The target is nitrogen regulatory protein P-II from Phyllobacteriaceae.

Target sequence: MHTYAKKQIQIICERPILKRVQRHLTQAGVKGFTVFPALSGSGSEGEWDREGMIGDAGQMVMVLVVLDPQDLDRVLADIFDVVSAQMGVITISDVEVVRPERF

Starting minibinder sequence: SSSYMVQINVQKKGKPKATLAVQDLDTGEKYEGTFEELKAQPYNPLLISLLKKKFGTEEEAEKMALKMVESIEKNLN

In silico complex, binder last:
């Protein structure tokens, strides 16, 4: 079994900007991404809960992207512009992928 | 392998303000600052050291720090 080194980006952002994030990923040529709803969270900015009293700022999503390493700087710069418009967290990790042609 | 966290928080209600955190998740080493602190010292040694680990050279790290300032300032204005 062969694995291939890639970069993984997780973008945690407020739901109202999700379409902007998706649009920028598509325009940057990202082959694919997956969106996950967030049920609740805690951080330095306070707590939030999708099941409780929830405003727009309380609804968070996570977008998962796997990239070729050479695309990281370009894609990150584009996404940072979008995420810096409000609260957001971006994590960047080294990962190994079993089926590289899909990413 | 290494993992980094970049966290940005922007508040536009009332007086606009923003904070930036960059952390090496393997070592726990962390830069944290307000936009005003970042703008006053974009080449903060800790920030540049963290960015250099991910973006290669000190020159590329400095370019990224300036891009972060530009992006945050645009979004606060």
């Amino acid at each position: 079994m062969h694995t291939y080194a890639k970069k993984q980006i997780q973008i945690i952002c407020e739901r109202p900007i999700l379409k902007r994030v998706q649009r920028h990923l598509t325009q940057a040529g990202v082959k694919g991404f997956t969106v996950f709803p967030a049920l609740s969270g805690s951080g330095s900015e306070g707590e939030w809960d999708r099941e409780g009293m929830i405003g727009d700022a309380g609804q968070m999503v996570m977008v998962l992207v796997v990239l070729d390493p050479q695309d990281l700087d370009r894609v990150l710069a584009d996404i940072f512009d979008v995420v810096s418009a409000q609260m957001g967290v971006i994590t960047i990790s080294d990962v190994e992928v079993v089926r590289p042609e899909r990413f | 392998s290494s993992s980094y966290m970049v966290q940005i928080n922007v508040q536009k209600k009332g007086k606009p303000k923003a904070t930036l955190a960059v952390q090496d998740l393997d070592t726990g080493e962390k830069y944290e600052g307000t936009f005003e602190e970042l703008k006053a010292q974009p080449y903060n040694p800790l920030l540049i050291s963290l960015l250099k680990k991910k973006f290669g050279t000190e020159e590329e790290a400095e370019k990224m720090a300036l891009k972060m300032v530009e992006s945050i300032e645009k979004n606060l204005n």

All structures and binding outcomes described here are computed predictions, not measurements.

## Variant 1: Ser1Ala

The Ser1Ala mutant should bind the target about as well as the starting design. The binder's Ser1 lies in the N-terminal loop and rests against target Asp94. Alanine lacks the hydroxyl and only grazes that residue, so the contact appears to be worth little. The starting design remains the current lead.

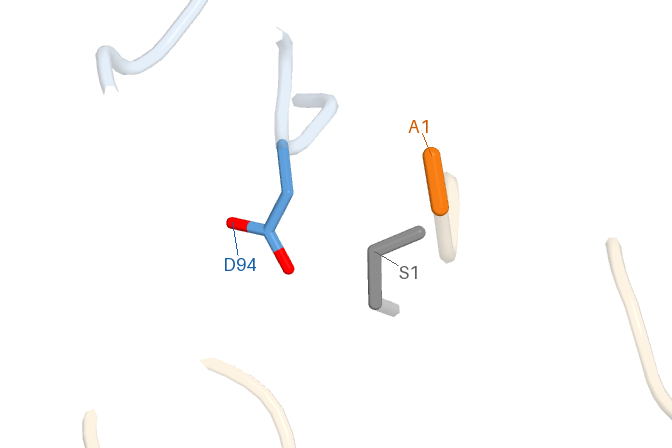
Ser1Ala beside target Asp94, with the old side chain in gray, the new one in orange and the target in blue. These views use one predicted model apiece and draw its polar contacts as dashes; some don't hold up in repeat predictions, and the text doesn't count them.

## Variant 2: Gln7Asp

Our model estimates that Gln7Asp leaves binding essentially unchanged. The binder's first strand pairs with a target strand through backbone hydrogen bonds, and from it Gln7 leans on target Val89. The shorter aspartate only brushes target Gly88 and Val89, and binder Val10 loses touch with target Ala85. Neither loss seems to matter much, and the substitution is not kept.

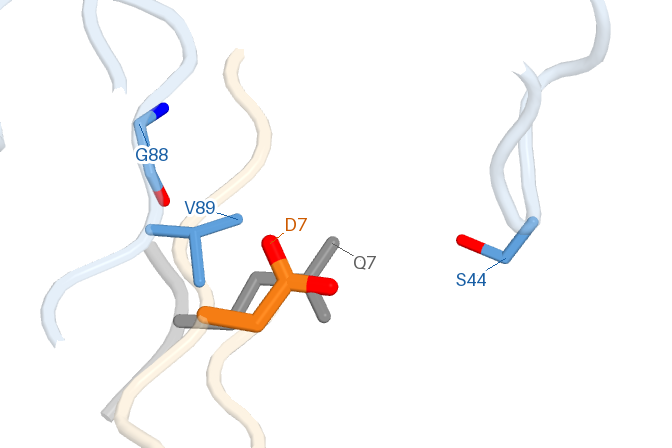
Gln7Asp with target Ser44, Gly88 and Val89.

## Variant 3: Ile8Val

When Ile8Val is applied, binding is predicted to strengthen. Ile8, also on the first strand, sits against target Val83, Ser84 and Gly88 and shares a backbone hydrogen bond with Gly88. Valine keeps all of this and also meets target Phe80.

Nearby, binder Asn9 gains a hydrogen bond to target Glu45, and binder Val10 pairs with the backbone of target Gln86 while leaving Ala85. Binder Asn75 shifts a hydrogen bond from the backbone of target Asp81 to that of Ser84. Valine retains the β-branching that suits a strand but is one carbon smaller, which may let the strand settle more closely. This variant becomes the current lead.

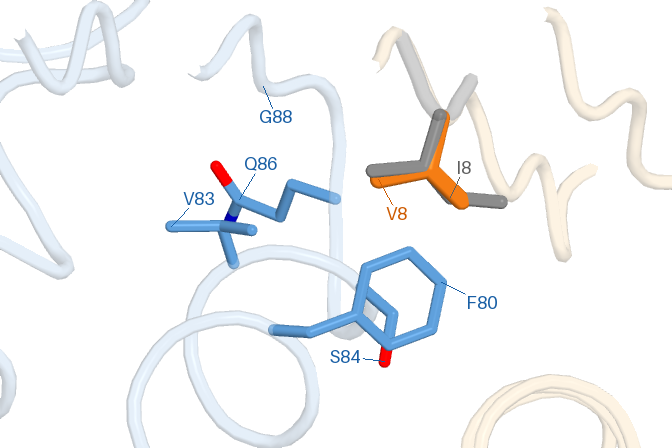
Ile8Val among target Phe80, Val83, Ser84, Gln86 and Gly88.

## Variant 4: Val8Leu

The Val8Leu mutant is expected to bind far less avidly than the current lead. The model cannot place this binder with confidence, so there are no new contacts to compare with valine's. Leucine is the same size as the tolerated isoleucine but branches farther from the backbone, which suggests that shape matters here as well as volume. Val8 stays.

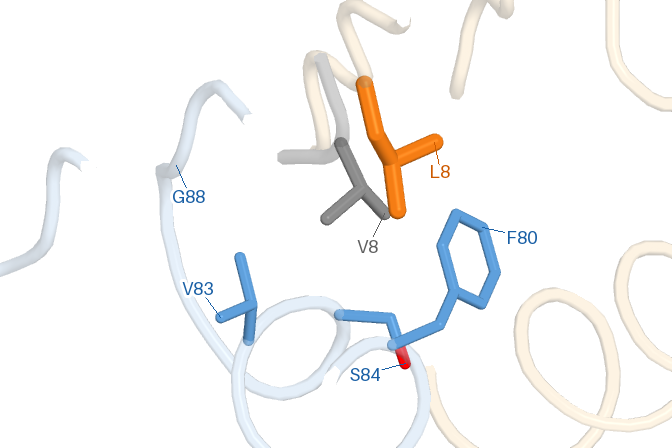
Val8Leu with target Phe80, Val83, Ser84 and Gly88.

## Variant 5: Ser1Ala

Our model estimates that Ser1Ala, now alongside Val8, makes no appreciable difference to binding. Serine and alanine both merely skim target Asp94. Binder Met64 loses its contact with target Phe80, at no evident cost. The current lead keeps Ser1.

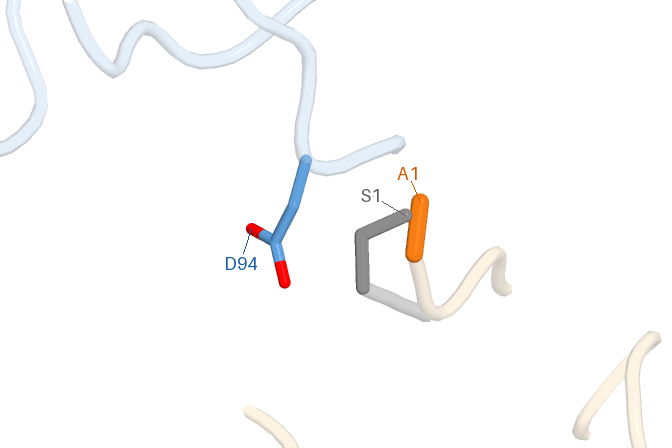
Ser1Ala next to target Asp94.

## Variant 6: Leu25Asp + Ile72Ala

When Leu25Asp + Ile72Ala is applied, predicted binding weakens sharply. Binder Leu25 is a loop residue with no consistent target contact, whereas Ile72, on the third helix, presses against target Phe80. The variant yields no reliable bound structure.

Alanine could leave a gap beside the aromatic ring, and a new charge at position 25 could disturb the binder's own fold. The two effects cannot be separated, and neither substitution is kept.

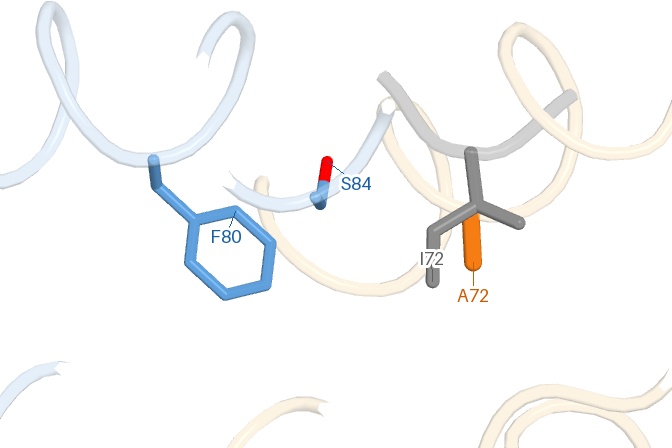
Ile72Ala with target Phe80 and Ser84.

## Variant 7: Phe55Tyr

The Phe55Tyr mutant is predicted to bind less avidly than the current lead. Phe55, on the binder's second helix, lies against target Asp73 and Leu76, and tyrosine keeps only Asp73. Binder Met64 also loses target Ala77 and Phe80, while binder Asn75 switches from the backbone of target Ser84 back to that of Asp81.

A hydroxyl is costly to bury without a partner, so it may displace the ring and loosen the surrounding nonpolar packing. Phe55 is retained.

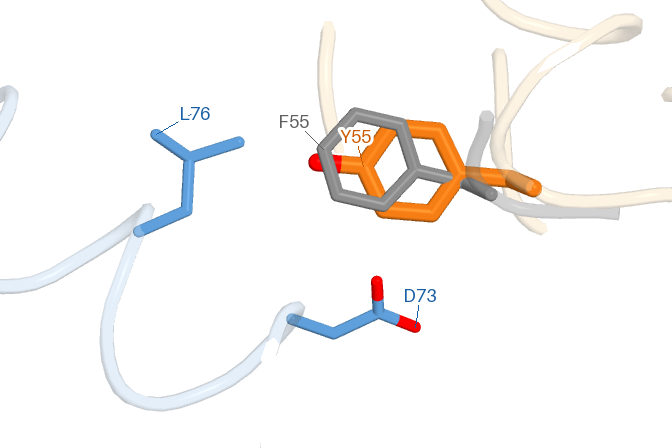
Phe55Tyr with target Asp73 and Leu76.

## Variant 8: Met64Phe

Our model estimates that Met64Phe has little effect on binding. From the binder's third helix, methionine covers target Leu76, Ala77 and Phe80. Phenylalanine gives up Ala77 but keeps the others, so either hydrophobic side chain seems adequate for this patch. The current lead is unchanged.

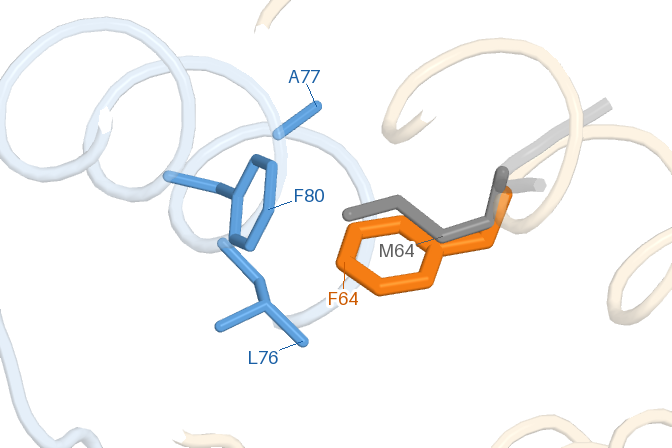
Met64Phe with target Leu76, Ala77 and Phe80.

## Variant 9: Val6Ile + Glu60Lys

With Val6Ile + Glu60Lys applied, binding is expected to strengthen. On the binder's first strand, Val6 touches target Phe80 and pairs with the backbone of Ile90. Isoleucine does the same and, being longer, also reaches target Leu76. On the binder's third helix, Glu60 places a negative charge near target Asp73. Lysine reverses that charge, although it hardly touches the aspartate.

Better hydrophobic filling and relief of repulsion are both plausible causes, but neither substitution is tested alone. Both are carried forward in the new current lead.

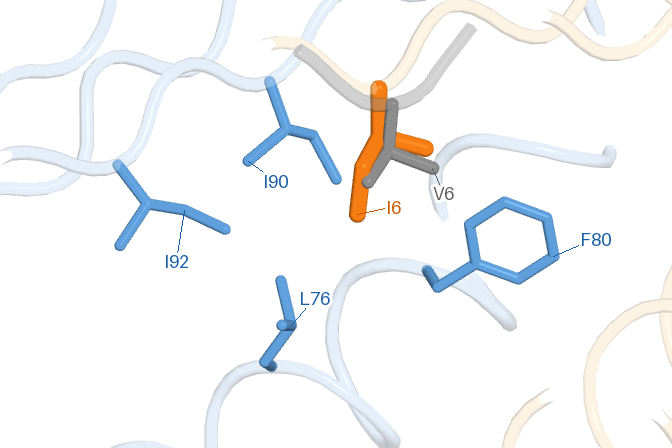
Val6Ile among target Leu76, Phe80, Ile90 and Ile92.

## Variant 10: Met5Ala

The Met5Ala mutant is expected to bind much as the current lead does. Binder Met5 lies across Val89 and Thr91 of the target strand. Alanine makes only glancing contact with target Ile90 and Thr91, and binder Val8 stops packing against target Gly88. Strand pairing relies on the backbone, which may explain why this side chain is dispensable. The current lead keeps Met5.

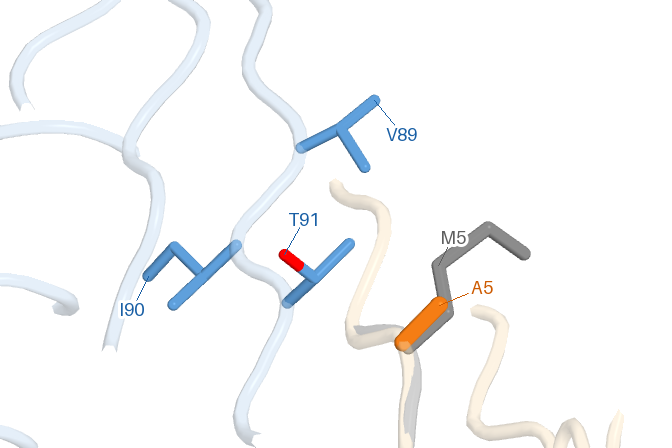
Met5Ala with target Val89, Ile90 and Thr91.

## Variant 11: Asn75Phe

Our model estimates that Asn75Phe diminishes binding. Near the end of the binder's third helix, Asn75 hydrogen-bonds to both the side chain and the backbone of target Ser84, while resting against Ser84 and Ala85. Phenylalanine preserves the packing but cannot form those bonds, so the amide's polar interactions probably matter. Asn75 stays.

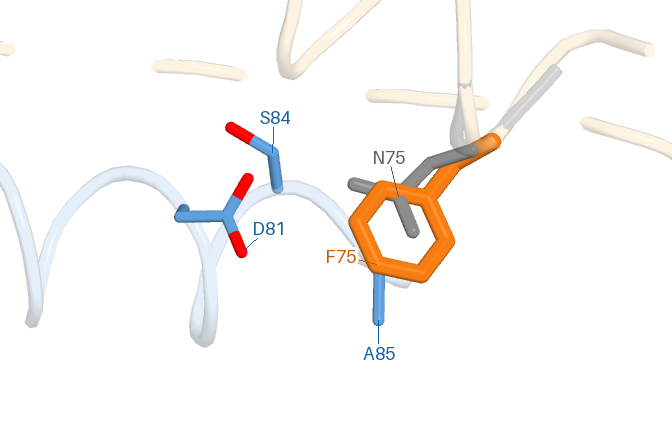
Asn75Phe with target Asp81, Ser84 and Ala85.

## Variant 12: Met5Tyr + Asn9Val

When Met5Tyr + Asn9Val is applied, binding is predicted to weaken. Both sites are on the binder's first strand. Tyr5 keeps methionine's contact with target Val89 but loses Thr91, while Val9 touches target Met87 just as asparagine does. Binder Ile6 also slips away from target Leu76.

Since alanine is tolerated at position 5, reduced packing there is an unlikely explanation. Tyrosine's bulk or the loss of the amide at position 9 could be responsible, but the contacts do not settle it. Neither is kept.

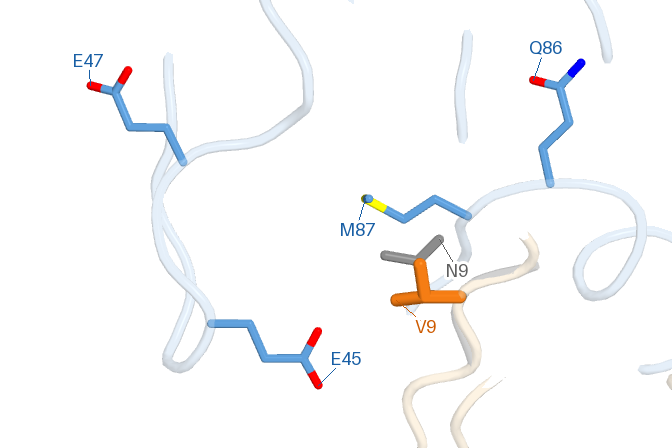
Asn9Val with target Glu45, Glu47, Gln86 and Met87.

## Variant 13: Lys54Ile

The Lys54Ile mutant is predicted to bind far more avidly than the current lead. Lys54, on the binder's second helix, contacts target Ile92 but brings its positive charge close to target Lys7. Isoleucine is uncharged and lightly touches target Leu72 and Leu76. Elsewhere, binder Lys60 settles against target Asp73, and binder Ile6 loses target Leu76.

The new hydrophobic contacts are faint, so the large gain more likely comes from removing a charge that sits near both a like charge and nonpolar residues. This variant becomes the current lead.

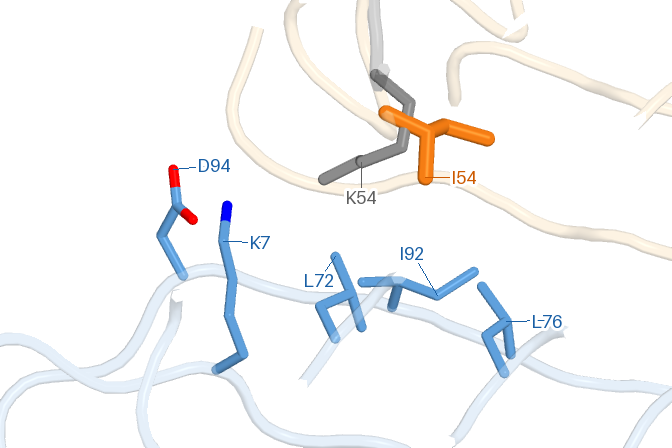
Lys54Ile with target Lys7, Leu72, Leu76, Ile92 and Asp94.

## Variant 14: Ile6His + Asn9Gly

Our model estimates that Ile6His + Asn9Gly greatly diminishes binding. In the current lead, Ile6 nestles against target Phe80 and Ile92. Histidine keeps the backbone bond to target Ile90 but packs against that residue instead, and Gly9 scarcely reaches target Met87. Binder Met5, Val8 and Val10 lose target Thr91, Val83 and Ser84, respectively.

A polar ring in a hydrophobic site and a flexible glycine in a strand could each cause such widespread loosening. The pair is not carried forward.

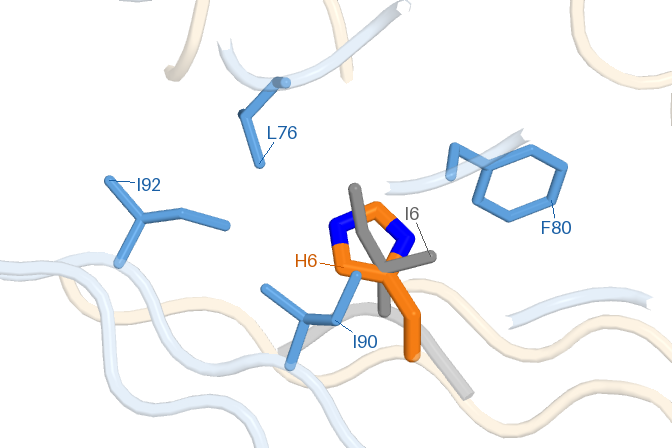
Ile6His with target Leu76, Phe80, Ile90 and Ile92.

## Variant 15: Ile6Tyr + Ile72Thr

When Ile6Tyr + Ile72Thr is applied, binding is expected to weaken greatly. Binder Tyr6 still touches target Phe80 and pairs with Ile90, but it trades packing against Ile92 for Ile90 and adds a hydrogen bond to Ser84. Binder Thr72 gives up target Phe80 and only grazes Ser84.

Binder Val8, Asn9 and Val10 lose target Phe80, Met87 and Ser84, respectively. New contacts from binder Ile54 to target Ile92, and from binder Lys67 to target Ala77 and Phe80, do not compensate. Together the substitutions probably spoil the close fit around target Phe80, and both isoleucines stay.

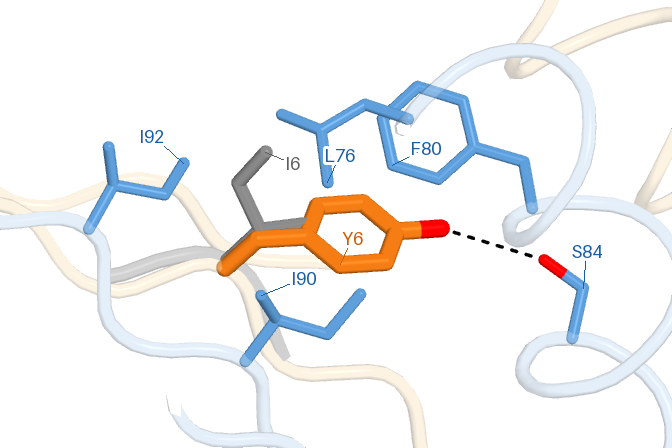
Ile6Tyr with target Leu76, Phe80, Ser84, Ile90 and Ile92.

## Variant 16: Ile6Arg + Ile72Val

The Ile6Arg + Ile72Val mutant is predicted to bind far less avidly than the current lead. Both binder isoleucines contact target Phe80, and with them replaced the docking is too uncertain to interpret. Burying arginine's charge would be costly, and valine may leave a small void, but their separate shares are unknown. Neither substitution is kept.

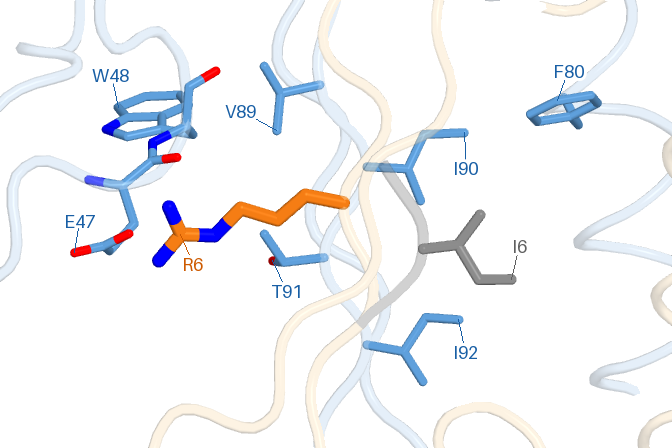
Ile6Arg with target residues including Glu47, Trp48, Phe80, Ile90 and Ile92.

## Variant 17: Leu20Phe

Our model estimates that Leu20Phe leaves binding about the same. Leu20 reaches target Phe80 from the binder's second strand, whereas phenylalanine makes no lasting target contact. Not every neighbour of Phe80 appears equally important. The current lead retains Leu20.

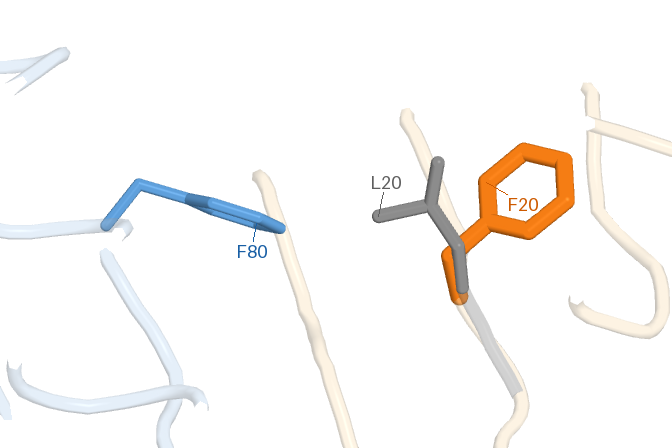
Leu20Phe with target Phe80.

## Variant 18: Lys74Thr

When Lys74Thr is applied, predicted binding persists largely unchanged. Lys74, on the binder's third helix, forms a salt bridge with target Asp81, while threonine has no stable contact. Water competes for charged groups, so such a bridge may bring little net benefit. Lys74 stays.

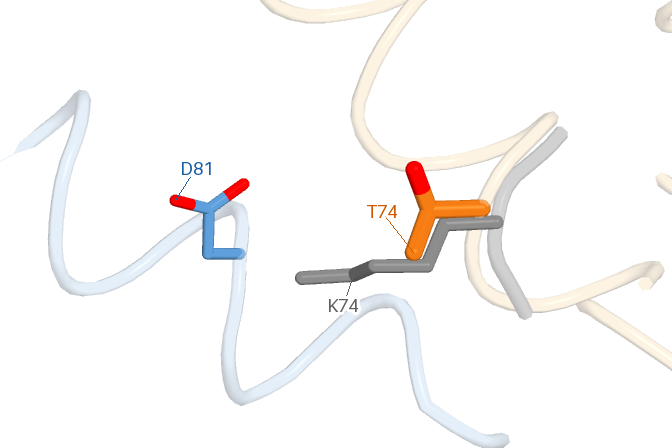
Lys74Thr with target Asp81.

## The final design

The best design overall is variant 13, which carries Val6Ile + Ile8Val + Lys54Ile + Glu60Lys. It is predicted to bind far better than the starting design, and its interface is modelled with confidence.

Final sequence: SSSYMIQVNVQKKGKPKATLAVQDLDTGEKYEGTFEELKAQPYNPLLISLLKKIFGTEEKAEKMALKMVESIEKNLN

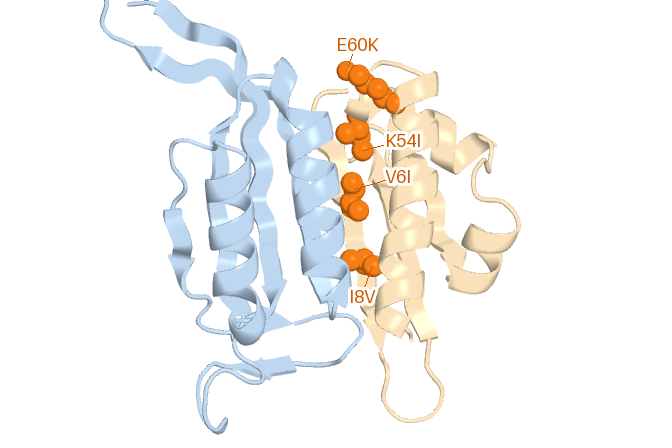
The whole final complex, with the target in pale blue, the binder in pale orange and the side chains that differ from the start as orange spheres.

## What this target wants from a binder

The predictions favor a binder strand whose positions 2, 4, 6, 8 and 10 pair with the backbone of target Asp94, Ile92, Ile90, Gly88 and Gln86. Beside it, binder Ile6, Val8, Leu20, Met64, Met68, Ser71 and Ile72 surround target Phe80. Position 8 does best with valine, less well with isoleucine and much worse with leucine. Isoleucine suits positions 6 and 72. Variants with histidine, tyrosine or arginine at 6, or smaller residues at 72, all fare much worse, though each carries a second substitution.

Around this core, the predictions favor binder Phe55 against target Leu76, Asn75 hydrogen-bonded to target Ser84, and uncharged isoleucine at position 54. Binder Lys60 forms a salt bridge with target Asp73 in the final design, although its benefit is never isolated. Binder positions 1, 5, 7, 20, 64 and 74 tolerate the single substitutions tried. The features to avoid, by these predictions, are a positive charge near target Lys7, probably a negative one near target Asp73, and polar or ill-fitting side chains in the hydrophobic patch around target Leu76 and Phe80.